# Mutating a minibinder against a sigma-24 subunit

The target is the RNA polymerase sigma-24 subunit, ECF subfamily, from Micromonosporaceae.

Target sequence: MARAPFSAARFEDLYRGCSQDLLGYALRRVDRPQDAADVVAETFLVAWRRIDEIPDDRARPWLFRVARNVMANQQRADRRRADLAERLRLELSQQTVVQPDVPASLRAAFATLTDADREVLRLVAWEGLSAEDLAVTLDCSVNAARIRLHRARRRLADALRPATTTP

Starting binder sequence: MSEIAEISIALAKVLGLEMQIFEALLKKLIENTKDDKLRELLKKQLERSKKKAEAYVKKELEKIKKNE

Backbone model:
């Protein structure tokens, strides 16, 4: 087709730039590594079909949105299973692996956050998303993404503060 | 002292722990995965994730230094 050379080149750039990031994100959410590979493959099949709809400057967060949708469909079928990271934490706690120096109060504070708050913090830290990128990935307004990010950071900060001992 | 510094230290510590757990997961999966193609992808993911984690921690620590 007349557009095939530019579309193919754009698709190849997206795949090379994003496939490992998508794989890492999926690996943290699925039970088996082949399910993560399937999420990545399905995400790029969607991207090829919809190449003309992908925003030029927000393609990477758009791909994360697709991957989240693909994983949500799979995870509805597997809801009765613990996620892979939680199972691995249990296995590591049974070994003599040295834990990082993370105070109990910090672990407790992070645990008080919702799944959505932790997800927003992880997307910023690991995937490097800006508020504008978050808006695309979470399918919300930029203002809503900013509010969610600020809220997650504030809740962590509040959970770290002594409630009654400020001098 | 600076709320920005406290949040940066907390994020570096908690996300550092989660990254160590993820790296242990990848190493175990690499050892046990029978699919050679998937094993190579996991190896690439391990190296890429280590670089991203190091860069993130460095950036958070630099925020602390700028606020001192």
């Amino acid at each position: 087709m007349a557009r095939a050379p530019f579309s193919a080149a754009r698709f190849e750039d997206l795949y090379r730039g994003c496939s490992q990031d998508l794989l890492g994100y999926a690996l943290r959410r699925v039970d088996r590594p082949q399910d993560a590979a399937d999420v990545v493959a399905e995400t790029f099949l969607v991207a090829w079909r919809r190449i003309d709809e992908i925003p030029d400057d927000r393609a990477r967060p758009w791909l994360f949105r697709v991957a989240r949708n693909v994983m949500a469909n799979q995870q509805r079928a597997d809801r009765r299973r613990a996620d892979l990271a939680e199972r691995l934490r249990l296995e590591l706690s049974q070994q003599t692996v040295v834990q990082p120096d993370v105070p109990a109060s910090l672990r407790a504070a992070f645990a008080t956050l919702t799944d959505a708050d932790r997800e927003v913090l992880r997307l910023v830290a690991w995937e490097g998303l800006s508020a504008e990128d978050l808006a695309v990935t979470l399918d919300c307004s930029v203002n809503a993404a900013r509010i969610r990010l600020h809220r997650a950071r504030r809740r962590l900060a509040d959970a770290l503060r002594p409630a009654t001992t400020t001098p | 002292m600076s709320e920005i510094a406290e949040i940066s230290i907390a994020l570096a510590k908690v996300l550092g722990l989660e990254m160590q757990i993820f790296e242990a997961l990848l190493k175990k999966l690499i050892e046990n995965t029978k699919d050679d193609k998937l094993r190579e992808l996991l190896k690439k993911q391990l190296e890429r994730s280590k670089k991203k984690a190091e860069a993130y921690v460095k950036k958070e620590l630099e925020k602390i230094k700028k606020n001192e």

All structures and outcomes are computed rather than measured, with each effect derived by comparing scores of predicted interfaces.

## Mutant 1

Q: What does L to V at position 38, in the binder's second helix, do?

A: Predicted affinity is far higher, and this mutant becomes the running best. Binder L38 rests on target P33, whereas V38, in a shifted pose, sits against target R87, L88 and E91. Binder E18 and the backbone of L41 also gain hydrogen bonds to target W126 and Q20, respectively. The benefit may come from this wider reseating.

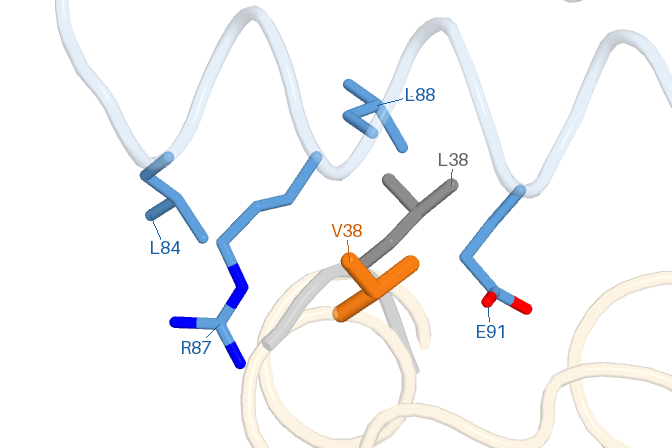
L to V at position 38, with the old binder laid onto the new pose: old side chain gray, new one orange, and target L84, R87, L88 and E91 blue. Throughout, dashed lines are the polar contacts of just the one model drawn; the text goes by what most predictions agree on, which may be fewer bonds.

## Mutant 2

Q: What follows from K to L at position 44 and R to H at position 48?

A: The mutant is far inferior to the running best by the score. Position 44 only grazes target Q20 either way. Binder R48 forms a salt bridge with target D21, while the shorter, mostly neutral H48 offers a hydrogen bond. Binder K52 loses its bridge to D21 too, so poorer charge pairing is a plausible cause, though neither mutation is isolated.

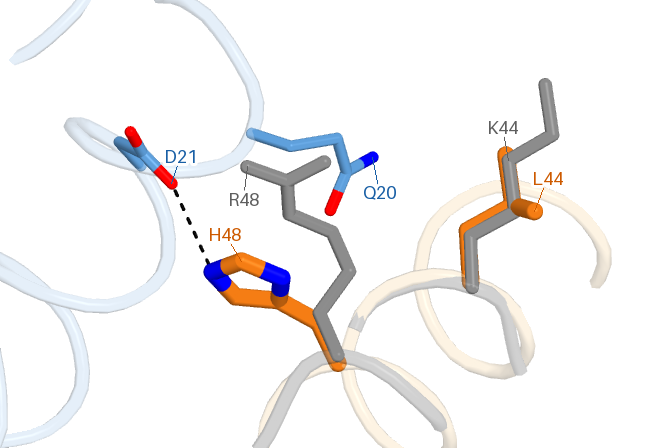
R to H at position 48 and K to L at position 44, beside target Q20 and D21.

## Mutant 3

Q: How do F to L at position 22 and D to S at position 35 fare?

A: They are predicted to weaken binding greatly. In the first helix, binder F22 covers target L27 and R28, but L22 reaches only R28. In the binder's loop, S35 gives up the faint contact D35 has with target R87 and E91. Either loss could contribute.

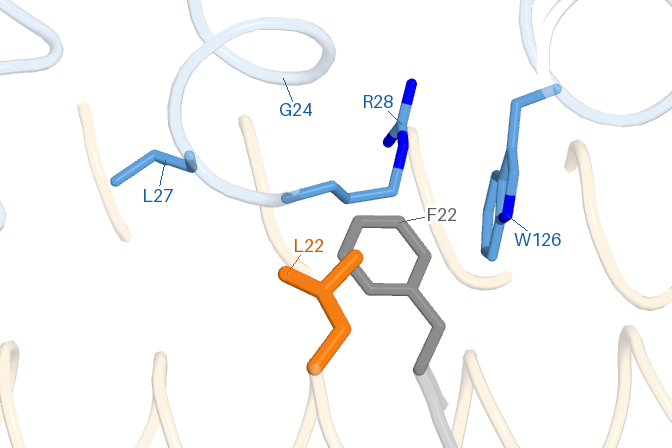
F to L at position 22, with target G24, L27, R28 and W126.

## Mutant 4

Q: What about I to Y at position 21, in the first helix?

A: This is a poorer predicted binder. Y21 keeps the isoleucine's contacts with target P100 and V102 and adds a hydrogen bond to Q99 in the same loop. However, binder E18 loses its packing against target R122 and its hydrogen bond to W126. Accommodating the larger ring may cost more than the local gain.

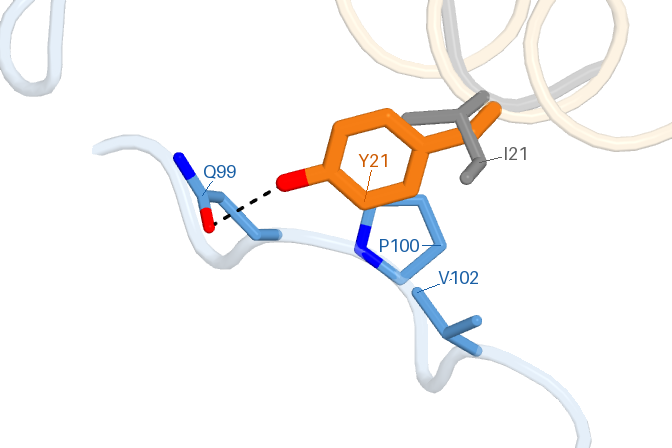
I to Y at position 21, near target Q99, P100 and V102.

## Mutant 5

Q: What happens with F to V at position 22?

A: Predicted affinity is far lower. Binder F22 lies across target L27 and R28, but the valine mutant cannot be placed reliably, so its contacts are unknown. Together with mutant 3, this suggests that smaller aliphatic side chains cannot replace the broad aromatic ring.

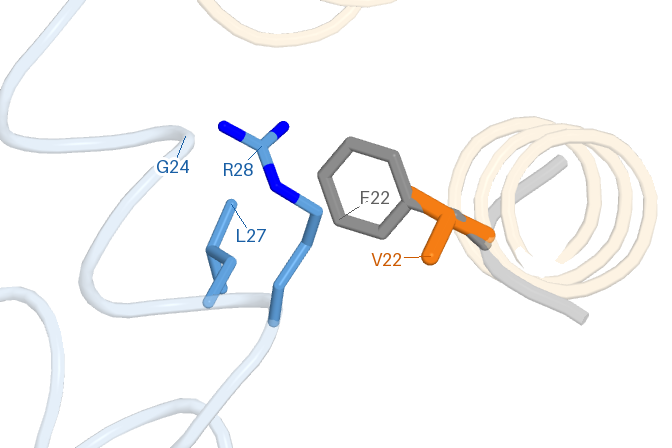
F to V at position 22, with the mutant laid onto the earlier pose beside target G24, L27 and R28.

## Mutant 6

Q: How does K to L at position 28, late in the first helix, compare?

A: It is far inferior by the score. Binder K28 brushes target Q95 and T96, and L28 finds no lasting partner. Binder L41 also slips off target L23. These small changes do not readily explain so large a drop.

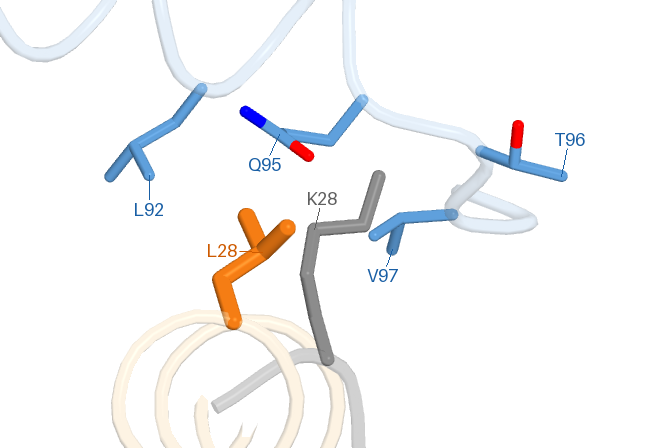
K to L at position 28, with target L92, Q95, T96 and V97.

## Mutant 7

Q: What comes of K to T at position 28 and K to E at position 37?

A: The pair is predicted to strengthen binding, and both join V38 in the running best. Binder T28 settles against target V97, where lysine only skims the loop. Binder K37 puts a positive charge near target R87; E37 forms a salt bridge with it and touches target L84. Binder N32 gains a hydrogen bond to target Q95. Turning repulsion into attraction probably helps, but the mutations cannot be credited separately.

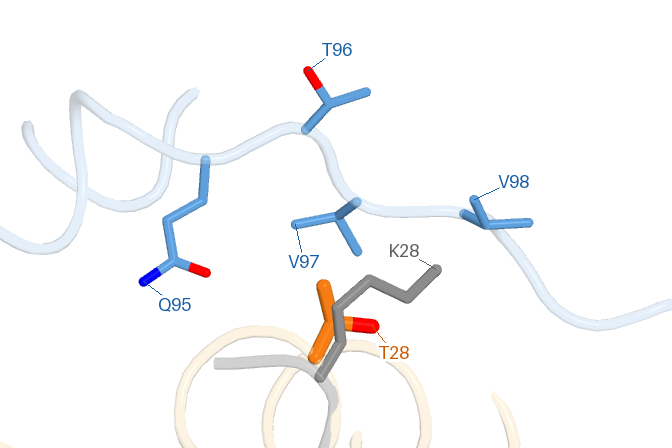
K to T at position 28, alongside target Q95, T96, V97 and V98.

## Mutant 8

Q: What do K to E at position 44 and Y to F at position 56 do?

A: Predicted affinity is about the same, so the running best stays. Binder E44 keeps the lysine's contact with target Q20 and adds a hydrogen bond. Binder F56 rests on target A125 as tyrosine does, suggesting that the hydroxyl is dispensable.

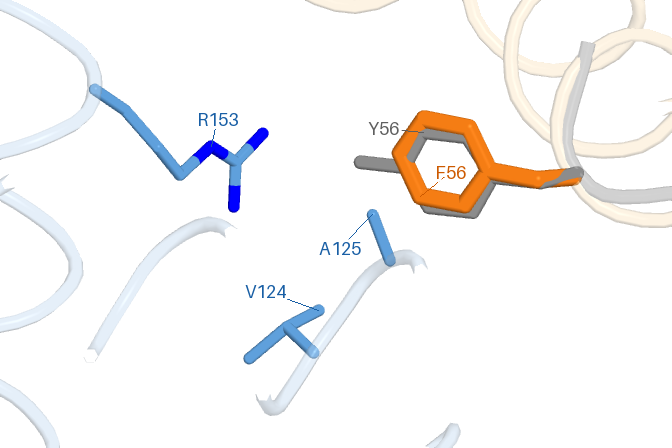
Y to F at position 56, near target V124, A125 and R153.

## Mutant 9

Q: How do L to K at position 17 and N to R at position 32 affect the design?

A: They make a much poorer predicted binder. Binder L17 nestles against target V102 and L106, and binder N32 hydrogen-bonds to target Q95. Neither replacement holds a stable contact. A charged lysine probably suits that hydrophobic patch badly, although the lost hydrogen bond may also matter.

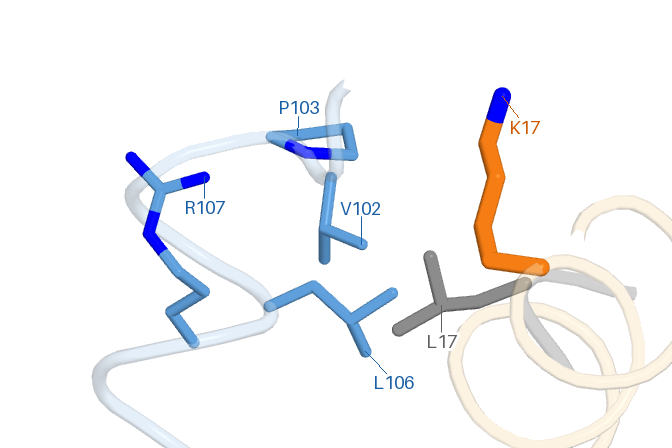
L to K at position 17, with target V102, P103, L106 and R107.

## Mutant 10

Q: What is the effect of L to I at position 41, in the second helix?

A: The mutant is roughly level by the score and is not kept. Binder I41 retains the backbone hydrogen bond to target Q20 and the packing against L84, but loses target L23. The site seems to tolerate either branching pattern.

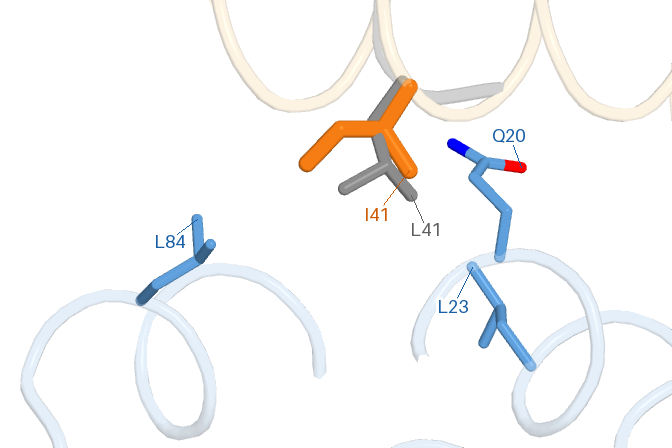
L to I at position 41, among target Q20, L23 and L84.

## Mutant 11

Q: What about A to S at position 24 with Q to M at position 45?

A: Predicted affinity is much lower. In the running best, binder A24 touches target P100, and binder Q45 hydrogen-bonds to the side chain and backbone of target Q20. The mutant has no dependable pose to inspect. Methionine lacks the amide for those bonds, a plausible cause, but the more polar serine may share the blame.

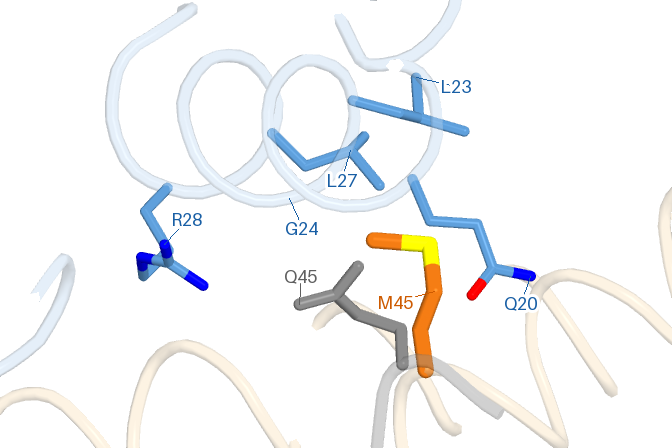
Q to M at position 45, with target Q20, L23, G24, L27 and R28.

## Mutant 12

Q: How does I to E at position 7, early in the first helix, fare?

A: Predicted binding is essentially unchanged, and the running best keeps I7. That residue leans on target R153, while E7 forms salt bridges with both R153 and R154. The cost of stripping water from charged groups may offset the new attraction.

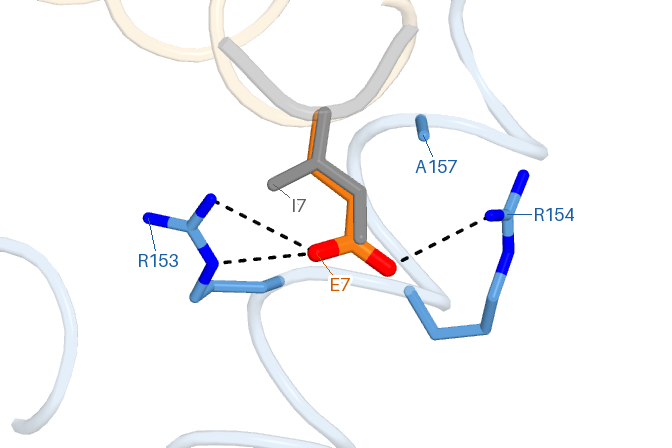
I to E at position 7, beside target R153, R154 and A157.

## Mutant 13

Q: What follows from A to L at position 10 and K to R at position 34?

A: The mutant is far inferior by the score. Binder A10 fits against target L156, A157 and L160, whereas L10 loses L156. Binder position 34 keeps its backbone hydrogen bond to target E91. Leucine may be too bulky for this close approach between helices, though it is not tested alone.

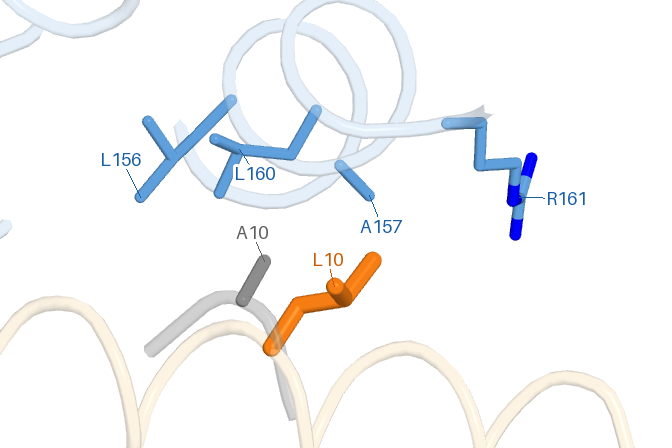
A to L at position 10, with target L156, A157, L160 and R161.

## Mutant 14

Q: What happens with E to Y at position 6 and R to K at position 48?

A: The pair is predicted to weaken binding. Binder Y6 trades the glutamate's salt bridge with target R161 for packing and hydrogen bonds to the nearby target backbone. Binder K48 preserves the bridge to target D21. Binder A10 and L17 lose target L156 and V102, respectively, so the new contacts may come at the expense of established ones.

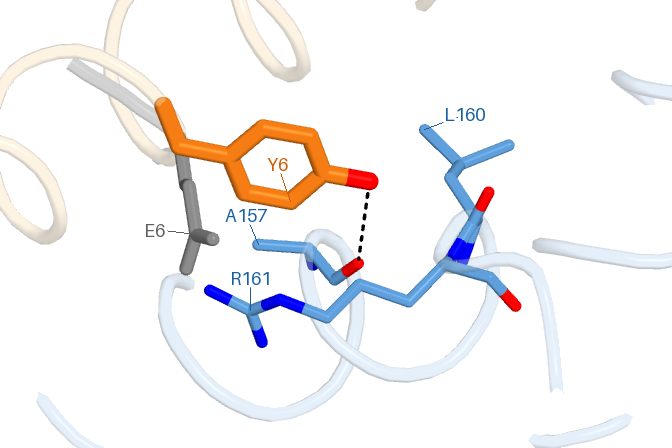
E to Y at position 6, near target A157, L160 and R161.

## Mutant 15

Q: How do I to E at position 7 and Q to N at position 45 compare with the running best?

A: Predicted affinity is similar, and neither is carried forward. Binder E7 again pairs with target R153 and R154. Binder N45 loses the glutamine's contact with target G24 but still hydrogen-bonds to target Q20, suggesting that a shorter amide can serve.

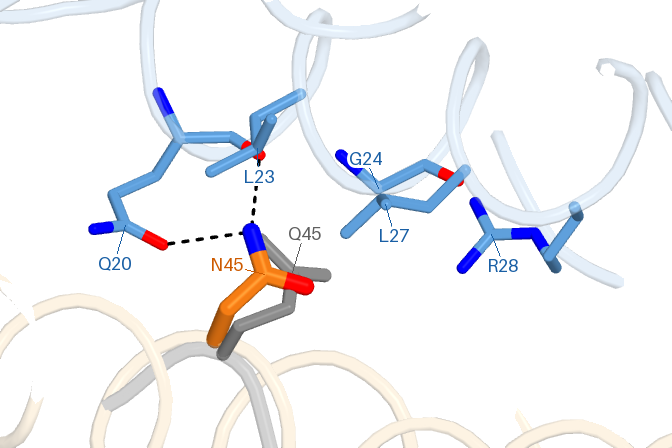
Q to N at position 45, with target Q20, L23, G24, L27 and R28.

## Mutant 16

Q: What does M to L at position 19, in the first helix, do?

A: It gives a comparable predicted binder, so M19 stays. Both side chains lie against target W126. Although some contacts rearrange elsewhere, either hydrophobic residue appears adequate beside that ring.

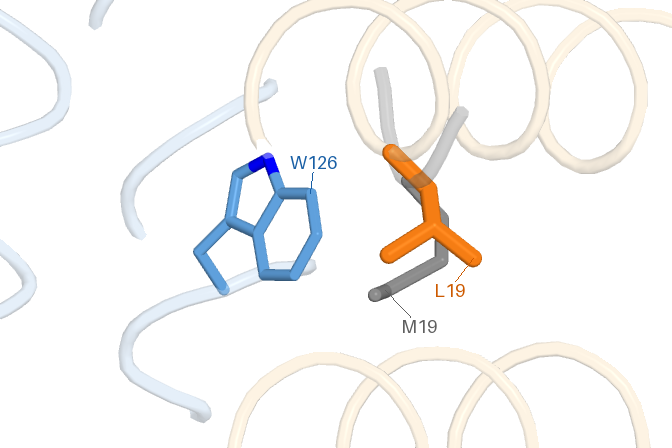
M to L at position 19, next to target W126.

## Mutant 17

Q: What comes of E to D at position 3 and N to D at position 32?

A: Predicted affinity is far lower. Binder E3 forms a salt bridge with target R154, and binder N32 hydrogen-bonds to target Q95. Neither aspartate maintains a contact, and the pose moves. D3 may be too short, while D32 cannot donate a side-chain hydrogen bond; their effects are not separated.

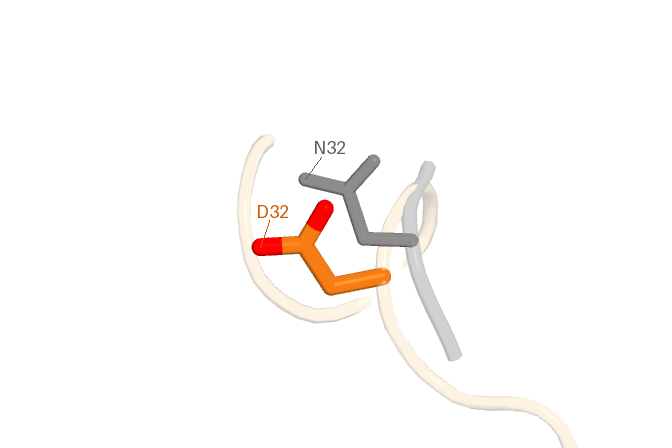
N to D at position 32, with the old binder laid onto the new pose and no target residue near enough to draw.

## The final design

The overall best is mutant 7, far superior to the start by the score and with a confidently predicted interface. It carries L to V at position 38, K to T at position 28 and K to E at position 37.

Final sequence: MSEIAEISIALAKVLGLEMQIFEALLKTLIENTKDDEVRELLKKQLERSKKKAEAYVKKELEKIKKNE

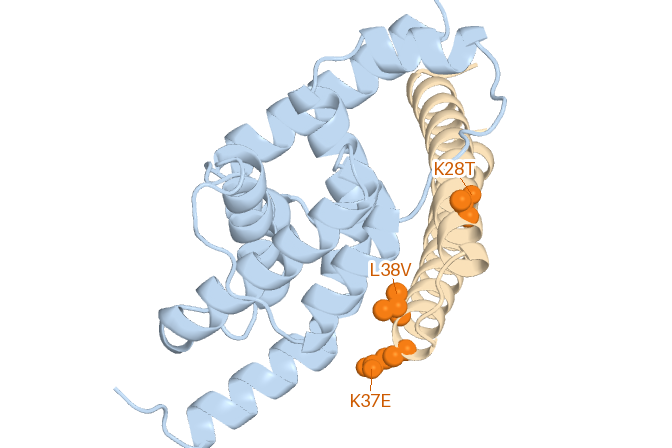
The whole final complex, with the target pale blue, the binder pale orange and side chains that differ from the start as orange spheres.

## What this target wants from a binder

Along the binder's first helix, the predictions favor aromatic F22 against target L27 and R28. Paired mutations also point to small A10 against target L156 and hydrophobic L17 against target V102 and L106. Binder E18 is never mutated, but its packing against target R122 disappears in several poorer mutants.

Around the binder's turn, the predictions favor compact V38 against target R87, L88 and E91, along with the combination of binder T28 and acidic E37.

The favored polar pattern, also inferred from paired mutations, places binder E3 and E6 opposite target R154 and R161, and binder R48 and K52 opposite target D21. Amides at binder positions 32 and 45 meet target Q95 and Q20.

The predictions argue against shrinking binder F22, placing tyrosine at 21 or leucine at 28, and, less certainly, adding bulk at 10 or charge at 17. Conservative swaps at 19, 41 and 56 appear tolerated, and extra salt bridges or hydrogen bonds do not guarantee higher predicted affinity.